The target is the phosphoribosyl transferase domain protein of Fulvivirga imtechensis.

Target sequence: MEYAFPEGELKIPEKPSALIILCLGDGDSRFCPRMHFITQHLQRRGFATFIFDMLSREESKIYSFNPELAAQKLVRVTQSLAKFHDLKHLPVGYFGTSNGTAVALTAASVLKTKVSTVISCSGAPALAIDHLHLINIPVLLLAGQYNSPVVTANRQTLHNLSGSKNLAVILPGVSDLFAEGKTLEQVTDISGDWFSKNLPVKKAAKHRRLKLPA

Starting nanobody, numbered sequentially along the chain: QVQLVESGGGLVQPGGSLRLSCAASGFTISDYAMGWFRQDPGKEREFVAALADIGGITAYADSVKGRFTISRDNAKNTLYLQMNNPKPEDTAVYYCARSRVIVDYYDPSFVDYWGQGTQVTVSS

Predicted structure:
């Protein structure tokens, strides 16, 4: 059963085991084929996915990105989705891209145990540096080898994280993690495996019913 | 308590083969990135190979690609390094490591635990 929200896209497979919220930064779009490749893979693993752009089209024309306001929005989105019949009691994971990585980390620091894991994909986590000490959940930091600013930022982030199951992966010979073909497939497989390992498996509530559009 | 215990080192002839083992205790190896490093006397430790149980990810130093294979047996909580066609320059103490980084070059700053090491000597 699939829904579309005005601000994003929610897709719920049959008997979802967890919810992944994809927080896309500048230069990434929920309509992009490479993002659909990732969300479809996650859905085939039994994860519900909600993917959205942190600024609306109108906001992006007027405002520069504000990571604290975007994190507040992500917290509200997470709490609202947790009230859905089919998503109630599911563990939640974040997938952040670009400047959405700092938003995901900041929101996770506020939500504490409500978020089980975060993937920072080619991101700018330095904007969340003051929040990193509050994060004790597993964090995966992905970078392409030739994206030196992201590699440096991920190493700084890993140094400041306090949990024991954090991991940085630097893909050799790669600059764009979302390059079509082998690289996109590799990032997708890594991300899916990470979520499968770090989202506790919970049975979906037996008597959930989806509300269908009239 | 975390422990990493290497074994299987010894003398090997060029072109032969040797398999190193690293028995892990105190943690489950499939939950972490694991790797092999090596060290000559008086030099810094050098990256050899790493893997994680996500996406089938492995990384190898250029000097060992195609000759060495890293693997694990999760049921035995054991990491392996299969060393095929070793060369005299592969002579070193080999260390098992639990790491927070997977990269194909030396980066010990995020190694959480080291094993005691096992000597590999490739006869010249």
């Amino acid at each position: 059963m699939e829904y579309a929200f005005p601000e994003g896209e929610l897709k719920i497979p049959e008997k979802p085991s967890a919810l992944i919220i994809l927080c896309l930064g500048d230069g990434d779009s929920r309509f992009c084929p490479r993002m659909h490749f990732i969300t479809q893979h996650l859905q085939r693993r039994g994860f519900a996915t909600f993917i959205f752009d942190m600024l609306s089209r109108e906001e992006s024309k007027i405002y520069s990105f504000n990571p604290e306001l975007a994190a507040q929005k992500l917290v509200r989105v997470t709490q609202s989705l947790a009230k859905f019949h089919d998503l109630k009691h599911l563990p939640v994971g974040y997938f952040g891209t670009s400047n959405g990585t700092a938003v995901a980390l900041t929101a996770a620091s506020v939500l504490k145990t409500k978020v089980s894991t975060v993937i920072s994909c080619s991101g700018a986590p330095a904007l969340a540096i003051d929040h990193l000490h509050l994060i004790n959940i597993p964090v995966l930091l992905l970078a392409g080898q030739y994206n030196s600013p992201v590699v440096t930022a991920n190493r700084q982030t890993l140094h400041n994280l306090s949990g024991s199951k954090n991991l940085a992966v630097i893909l050799p010979g790669v600059s764009d993690l979302f390059a079509e073909g082998k690289t996109l497939e590799q990032v997708t497989d890594i991300s899916g495996d990470w979520f499968s390992k770090n989202l506790p498996v919970k049975k979906a509530a037996k008597h959930r019913r989806l509300k269908l559009p009239a | 308590q975390v422990q990493l215990v290497e074994s299987g080192g010894g003398l090997v002839q060029p072109g032969g083969s040797l398999r190193l083992s690293c028995a892990a205790s105190g943690f489950t190896i499939s939950d972490y990135a694991m790797g092999w490093f090596r060290q000559d006397p008086g030099k810094e430790r050098e990256f050899v190979a790493a893997l994680a149980d996500i996406g089938g990810i492995t990384a190898y130093a250029d000097s060992v690609k195609g000759r060495f294979t890293i693997s694990r047996d999760n049921a035995k909580n054991t990491l392996y390094l299969q060393m095929n066609n070793p060369k005299p320059e592969d002579t070193a103490v080999y260390y098992c490591a639990r790491s927070r980084v997977i990269v194909d070059y030396y980066d010990p700053s995020f190694v959480d635990y080291w094993g005691q090491g096992t000597q590999v000597t490739v006869s010249s």

All structures and effects of edits described here are inferred from computer predictions, and none is measured.

## Round 1

Pairing p.Ile54Phe with p.Asp107Ser gives a far poorer predicted binder. In the parent, CDR2's Ile54 lies against target Leu140, Ile190, Asp193, Trp194 and Lys197, while CDR3's Asp107 forms a salt bridge with target Arg155. The variant has no reliable pose. A rigid ring may crowd that largely hydrophobic patch, and serine gives up the charge.

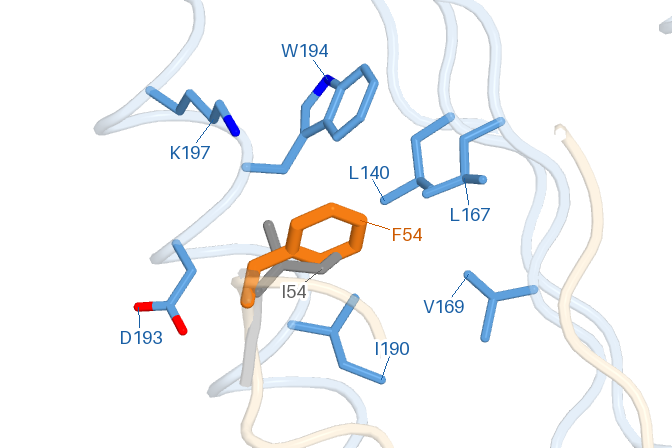
Binder p.Ile54Phe near target Leu140, Ile190 and Trp194, with the old side chain gray, the new one orange and target residues blue. Dashes in these pictures mark polar contacts in a single prediction; only those that persist from model to model count as bonds in the text.

## Round 2

With p.Asp53Asn and p.Arg100Gln, the design comes out behind in the prediction. Neutral Asn53 in CDR2 replaces the salt bridge to target Lys197 with a hydrogen bond from its backbone. Gln100 in CDR3 keeps arginine's contact with target Leu158 and its backbone bond to Ala168, so the lost charge pair is the more visible suspect.

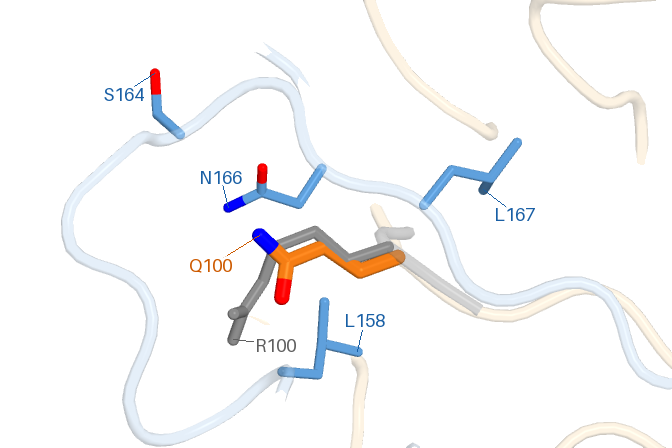
Binder p.Arg100Gln beside target Leu158, Ser164 and Leu167.

## Round 3

The edits p.Tyr105Val and p.Phe110Arg leave predicted binding essentially unchanged, and the parent stays. In CDR3, Tyr105 only grazes target Ile170, so valine has little to lose. Phe110 covers target Arg155, Leu158 and His159, whereas Arg110 meets just Arg155, like charge against like, and Asp107 loses its salt bridge. New contacts from binder Val101 and Ile102 to the target strand at Ala168 and Val169 may compensate.

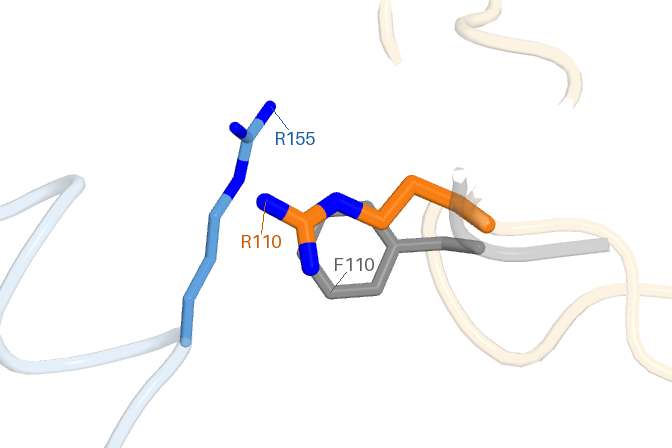
Binder p.Phe110Arg near target Arg155, with the old binder laid onto the new pose.

## Round 4

Together, p.Arg98His and p.Phe110Val are predicted to diminish binding. Small Val110 hardly reaches target Arg155, and binder Ile54 and Ile57 lose some hydrophobic contacts. Neither residue at binder position 98 touches the target consistently, though histidine could alter how CDR3 is supported.

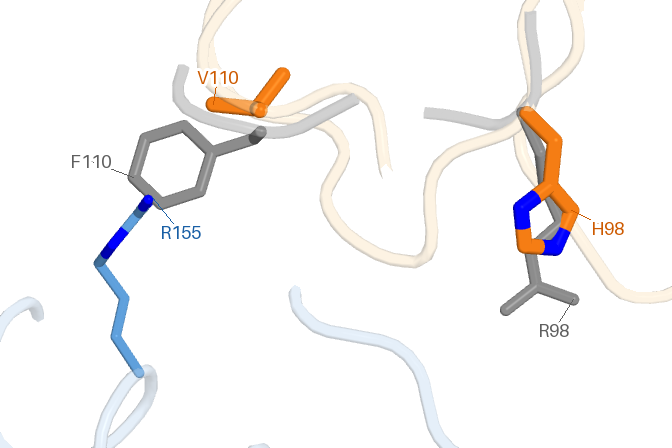
Binder p.Phe110Val and p.Arg98His with target Arg155, the old binder laid onto the new pose.

## Round 5

The combination of p.Arg100Leu and p.Val101Trp is a poorer predicted binder. Leu100 preserves the contacts with target Leu158 and Ala168. Where Val101 only brushes the surface, tryptophan spreads over target Val151, Arg155, Leu158, Ala168 and Ile170. The contacts do not explain the decline, and the extra coverage does not make the pair an improvement.

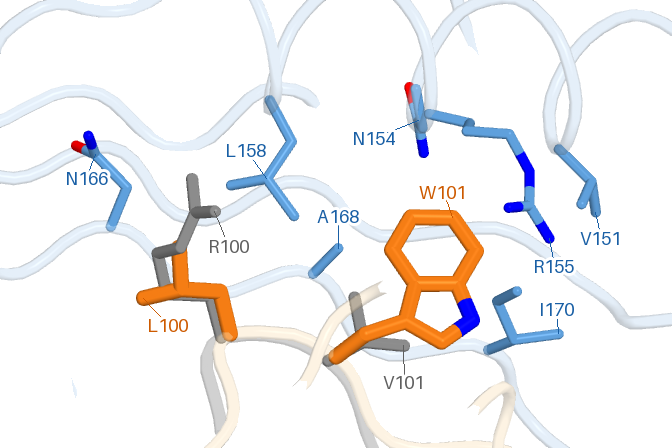
Binder p.Val101Trp and p.Arg100Leu among target Val151, Arg155, Leu158 and Ile170.

## Round 6

Introducing p.Gly55Tyr with p.Arg100Leu puts the design far behind in the prediction, with no dependable pose. The parent's Gly55 hydrogen-bonds through its backbone to target Asp193. Since Leu100 still allows a pose in round 5, suspicion falls on tyrosine, which may not fit where CDR2 approaches the target helix so closely.

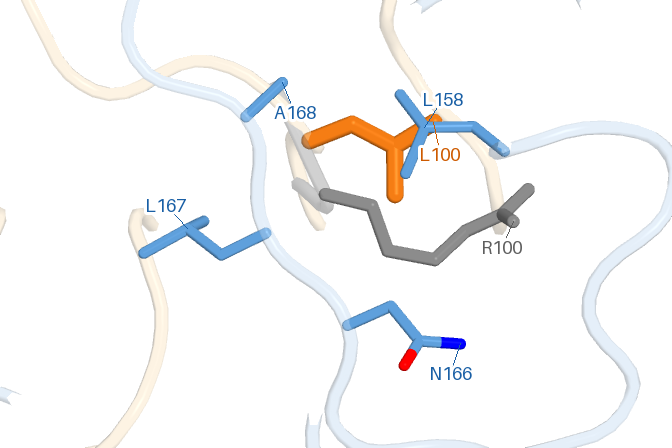
Binder p.Arg100Leu near target Leu158, Leu167 and Ala168.

## Round 7

Combining p.Ile54Phe and p.Ile102Val is predicted to diminish binding sharply. Again no trustworthy pose emerges. The parent's Ile102 bonds backbone to backbone with target Ala168 and Ile170, which valine should also be able to do. Phe54 is shared with round 1, making it the likelier cause, although it is never tested alone.

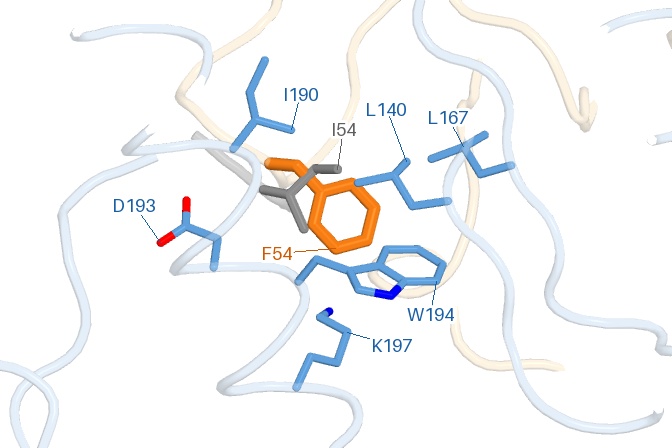
Binder p.Ile54Phe amid target Leu140, Ile190, Trp194 and Lys197.

## Round 8

A much poorer predicted binder results from p.Asp53Arg and p.Phe110Tyr. The model cannot place it with confidence. Arginine would turn the attraction to target Lys197 into repulsion, which seems more disruptive than adding a hydroxyl to the ring beside target Arg155.

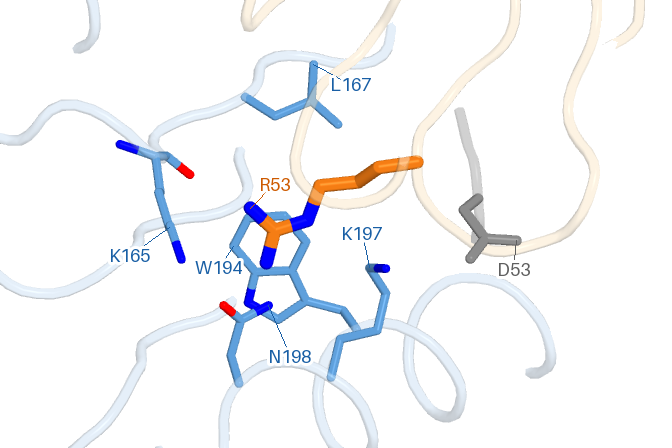
Binder p.Asp53Arg near target Lys165 and Lys197, with the variant laid onto the earlier design's pose.

## Round 9

With p.Ile54Leu and p.Arg100Pro, the prediction is about level, and the parent is retained. Leu54 keeps isoleucine's contacts except target Lys197, suggesting that the patch accepts another aliphatic side chain of the same size. Pro100 still touches target Leu158 and bonds to the Ala168 backbone. Proline has no amide hydrogen, so that bond presumably uses its carbonyl.

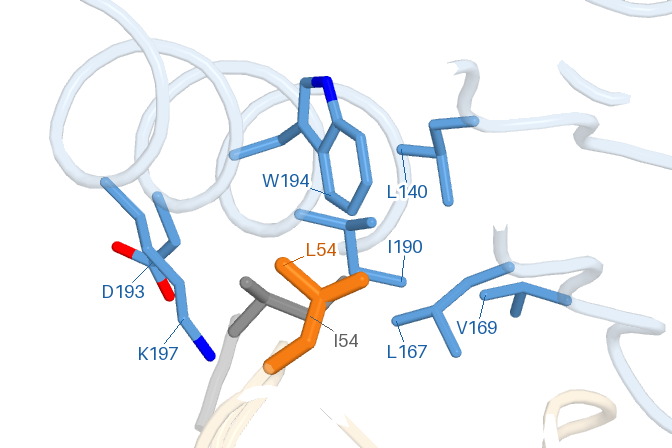
Binder p.Ile54Leu against target Leu140, Ile190 and Trp194.

## Round 10

The pair p.Tyr32Gln and p.Ala52Asp comes out far behind in the prediction and yields no credible pose. In the parent, CDR1's Tyr32 rests on target Lys165, and CDR2's Ala52 skims target Leu167. Forcing a carboxylate beside that leucine could be costly, as could removing the aromatic ring.

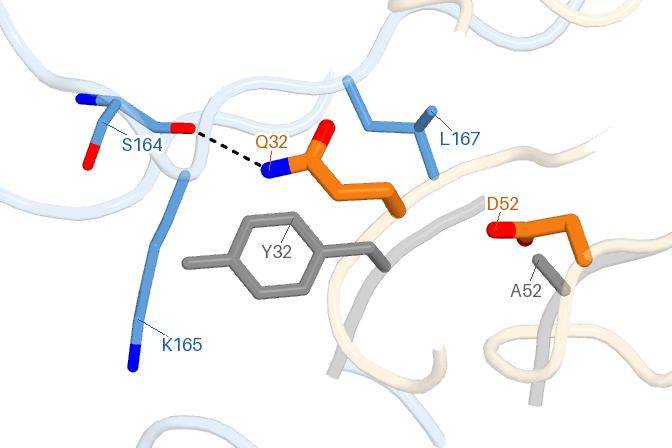
Binder p.Tyr32Gln and p.Ala52Asp near target Ser164, Lys165 and Leu167.

## Round 11

The edits p.Tyr32Phe and p.Phe110Asp make a better predicted binder, which becomes the parent. Asp110 trades the ring's broad contact for a salt bridge with target Arg155. Phe32 leaves target Lys165 and only lightly touches Ser164 and Leu167, while binder Arg100 gains contact with target Ser164. The charge pair is a plausible contributor, but round 3 shows that charge at 110 is not decisive by itself.

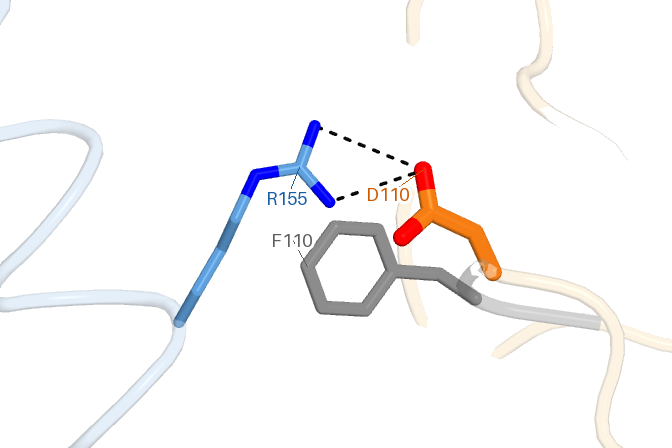
Binder p.Phe110Asp beside target Arg155, with the old binder laid onto the new pose.

## Round 12

Adding p.Ser30Gly and p.Arg100Tyr is predicted to diminish binding. Gly30 in CDR1 keeps the backbone bond to target Lys197. Tyr100 retains its backbone bond to target Ala168 but loses arginine's packing against Leu158 and Ser164 and its hydrogen bond to the Ser164 backbone. Those losses, or a more flexible CDR1, may account for the decline.

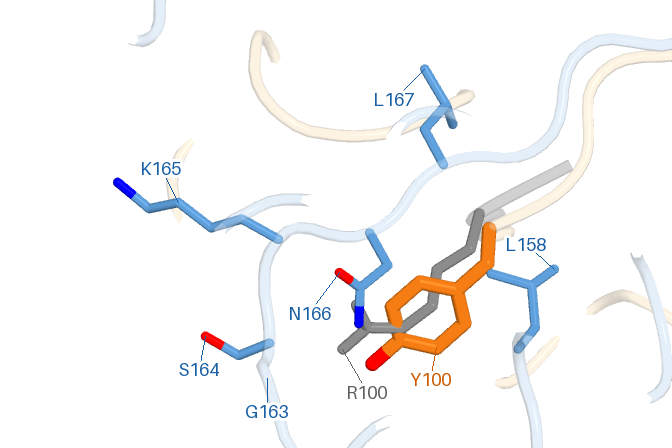
Binder p.Arg100Tyr near target Leu158, Ser164 and Lys165.

## Round 13

The design carrying p.Asp53Gln and p.Arg100Glu falls far behind in the prediction. Gln53 touches target Leu167 and Lys197 but cannot make the salt bridge, and Glu100 loses target Ser164. Binder Ile54 also leaves target Leu140, and Gly55 no longer bonds to target Asp193. As in round 2, neutralizing position 53 accompanies a setback, though position 100 changes both times.

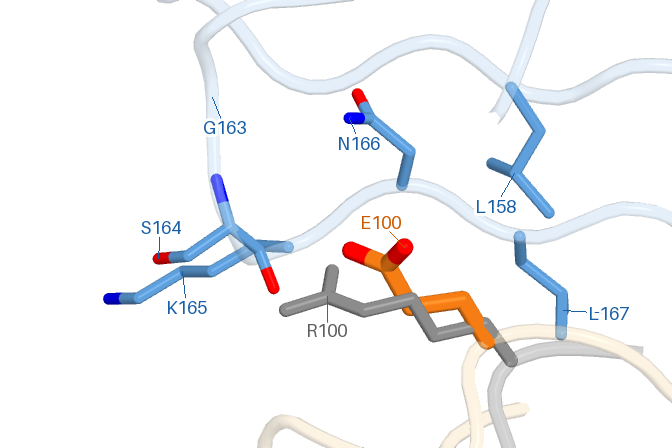
Binder p.Arg100Glu near target Leu158, Ser164 and Lys165.

## Round 14

Making p.Val101Asn and p.Asp104Gly in CDR3 gives a poorer predicted binder. Asn101 gains contact with target Leu158 and a backbone bond to Ala168, while Gly104 gives up aspartate's contact with target Pro172. The pose shifts, and CDR1 loses both the Ser30 bond to target Lys197 and the Asp31 salt bridge to target Lys165. Local gains seem to be outweighed by these distant losses.

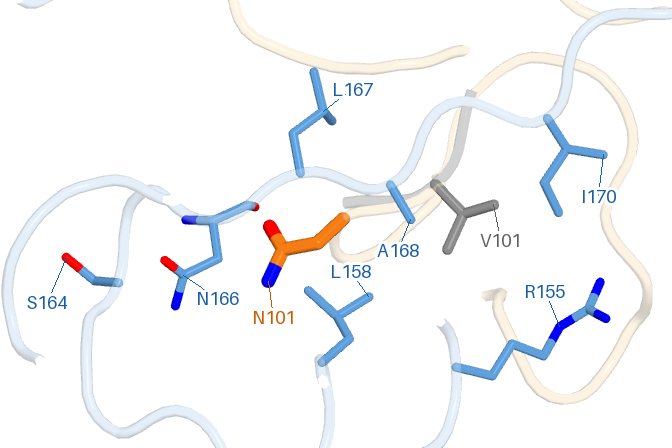
Binder p.Val101Asn among target Leu158, Ala168 and Ile170.

## Round 15

Together, p.Val103Asn and p.Asp104Gly are predicted to boost binding, and both are carried forward. Asn103 lies on target Ile170 as valine does, and Gly104 only skims target Ile170 and Pro172. No new contact explains the gain, though asparagine and glycine often suit tight turns. Gly104 appears in round 14 too, which points toward Asn101 as the difficulty there.

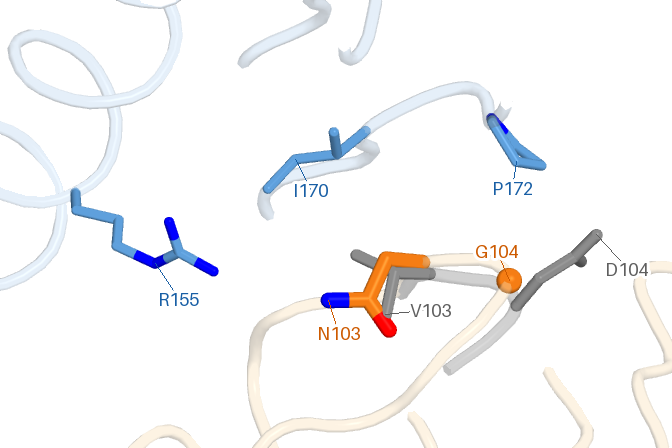
Binder p.Val103Asn and p.Asp104Gly near target Ile170 and Pro172.

## Round 16

With p.Ser30Asp and p.Ile102Phe, the design comes out ahead in the prediction and becomes the parent. Asp30 keeps the backbone bond to target Lys197 and adds negative charge near it. Phe102 preserves the backbone bonds to target Ala168 and Ile170 and the contact with Val169. In CDR2, Ile54 gains target Leu167, and Ile57 gains target Val169 and Gln186. The interface may be seated more snugly, but neither edit can be credited alone.

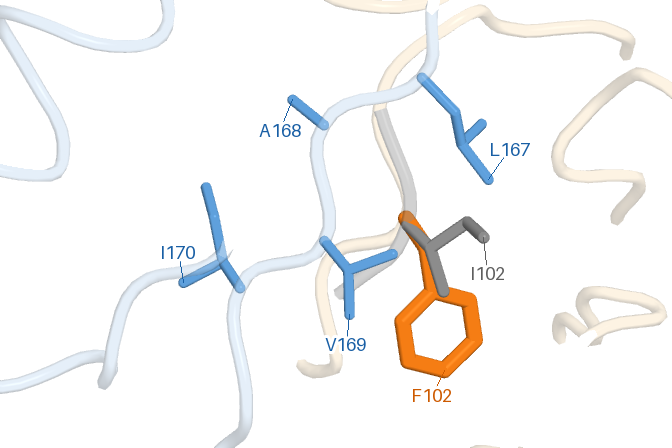
Binder p.Ile102Phe along target Leu167, Ala168, Val169 and Ile170.

## Round 17

The edits p.Gly55Leu and p.Arg100Tyr produce a far poorer predicted binder. Leu55 loses the bond to target Asp193 and reaches Leu140, Leu167, Ile190 and Trp194, apparently competing with binder Ile54, which loses Leu140. Binder Asp30 and Asp31 also lose their bonds to target Lys197. Tyr100 keeps the parent's contacts, so, as in round 6, bulk at 55 is the likelier problem.

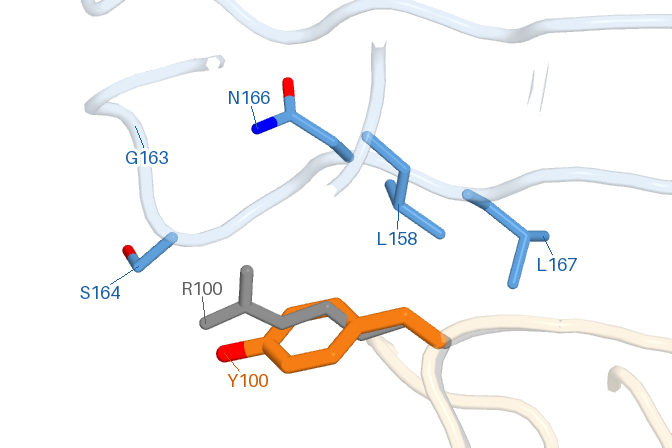
Binder p.Arg100Tyr beside target Leu158, Ser164 and Leu167.

## The resulting design

The best design is the parent from round 16, a far better predicted binder than the start, with a confidently modelled interface. It carries p.Ser30Asp, p.Tyr32Phe, p.Ile102Phe, p.Val103Asn, p.Asp104Gly and p.Phe110Asp.

Final sequence: QVQLVESGGGLVQPGGSLRLSCAASGFTIDDFAMGWFRQDPGKEREFVAALADIGGITAYADSVKGRFTISRDNAKNTLYLQMNNPKPEDTAVYYCARSRVFNGYYDPSDVDYWGQGTQVTVSS

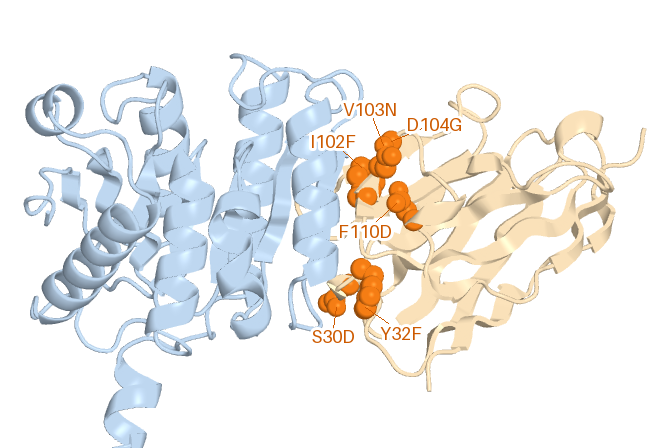
The final complex, with the target pale blue, the binder pale orange and side chains that differ from the start as orange spheres.

## What the target wants

The predictions favor a CDR3 that pairs with the target strand, using the backbones of binder residues 100 and 102 to bond with target Ala168 and Ile170. Arg100 and Val101 are worth keeping, followed by Phe102, Asn103 and Gly104. In CDR2, they favor isoleucine or leucine at 54 against target Leu140, Ile190 and Trp194, glycine at 55 beside target Asp193, and Ile57 on target Val169 and Ile190. Acidic side chains suit the surrounding positive charges: binder Asp31 and Asp53 pair with target Lys197, and Asp110 with target Arg155.

The predictions argue against an aromatic ring at binder position 54, bulk at 55, loss of the acid at 53, and tryptophan or asparagine at 101. A charge at 52 is also suspect. Because every edit is tested with a partner, these preferences for individual positions remain inferences.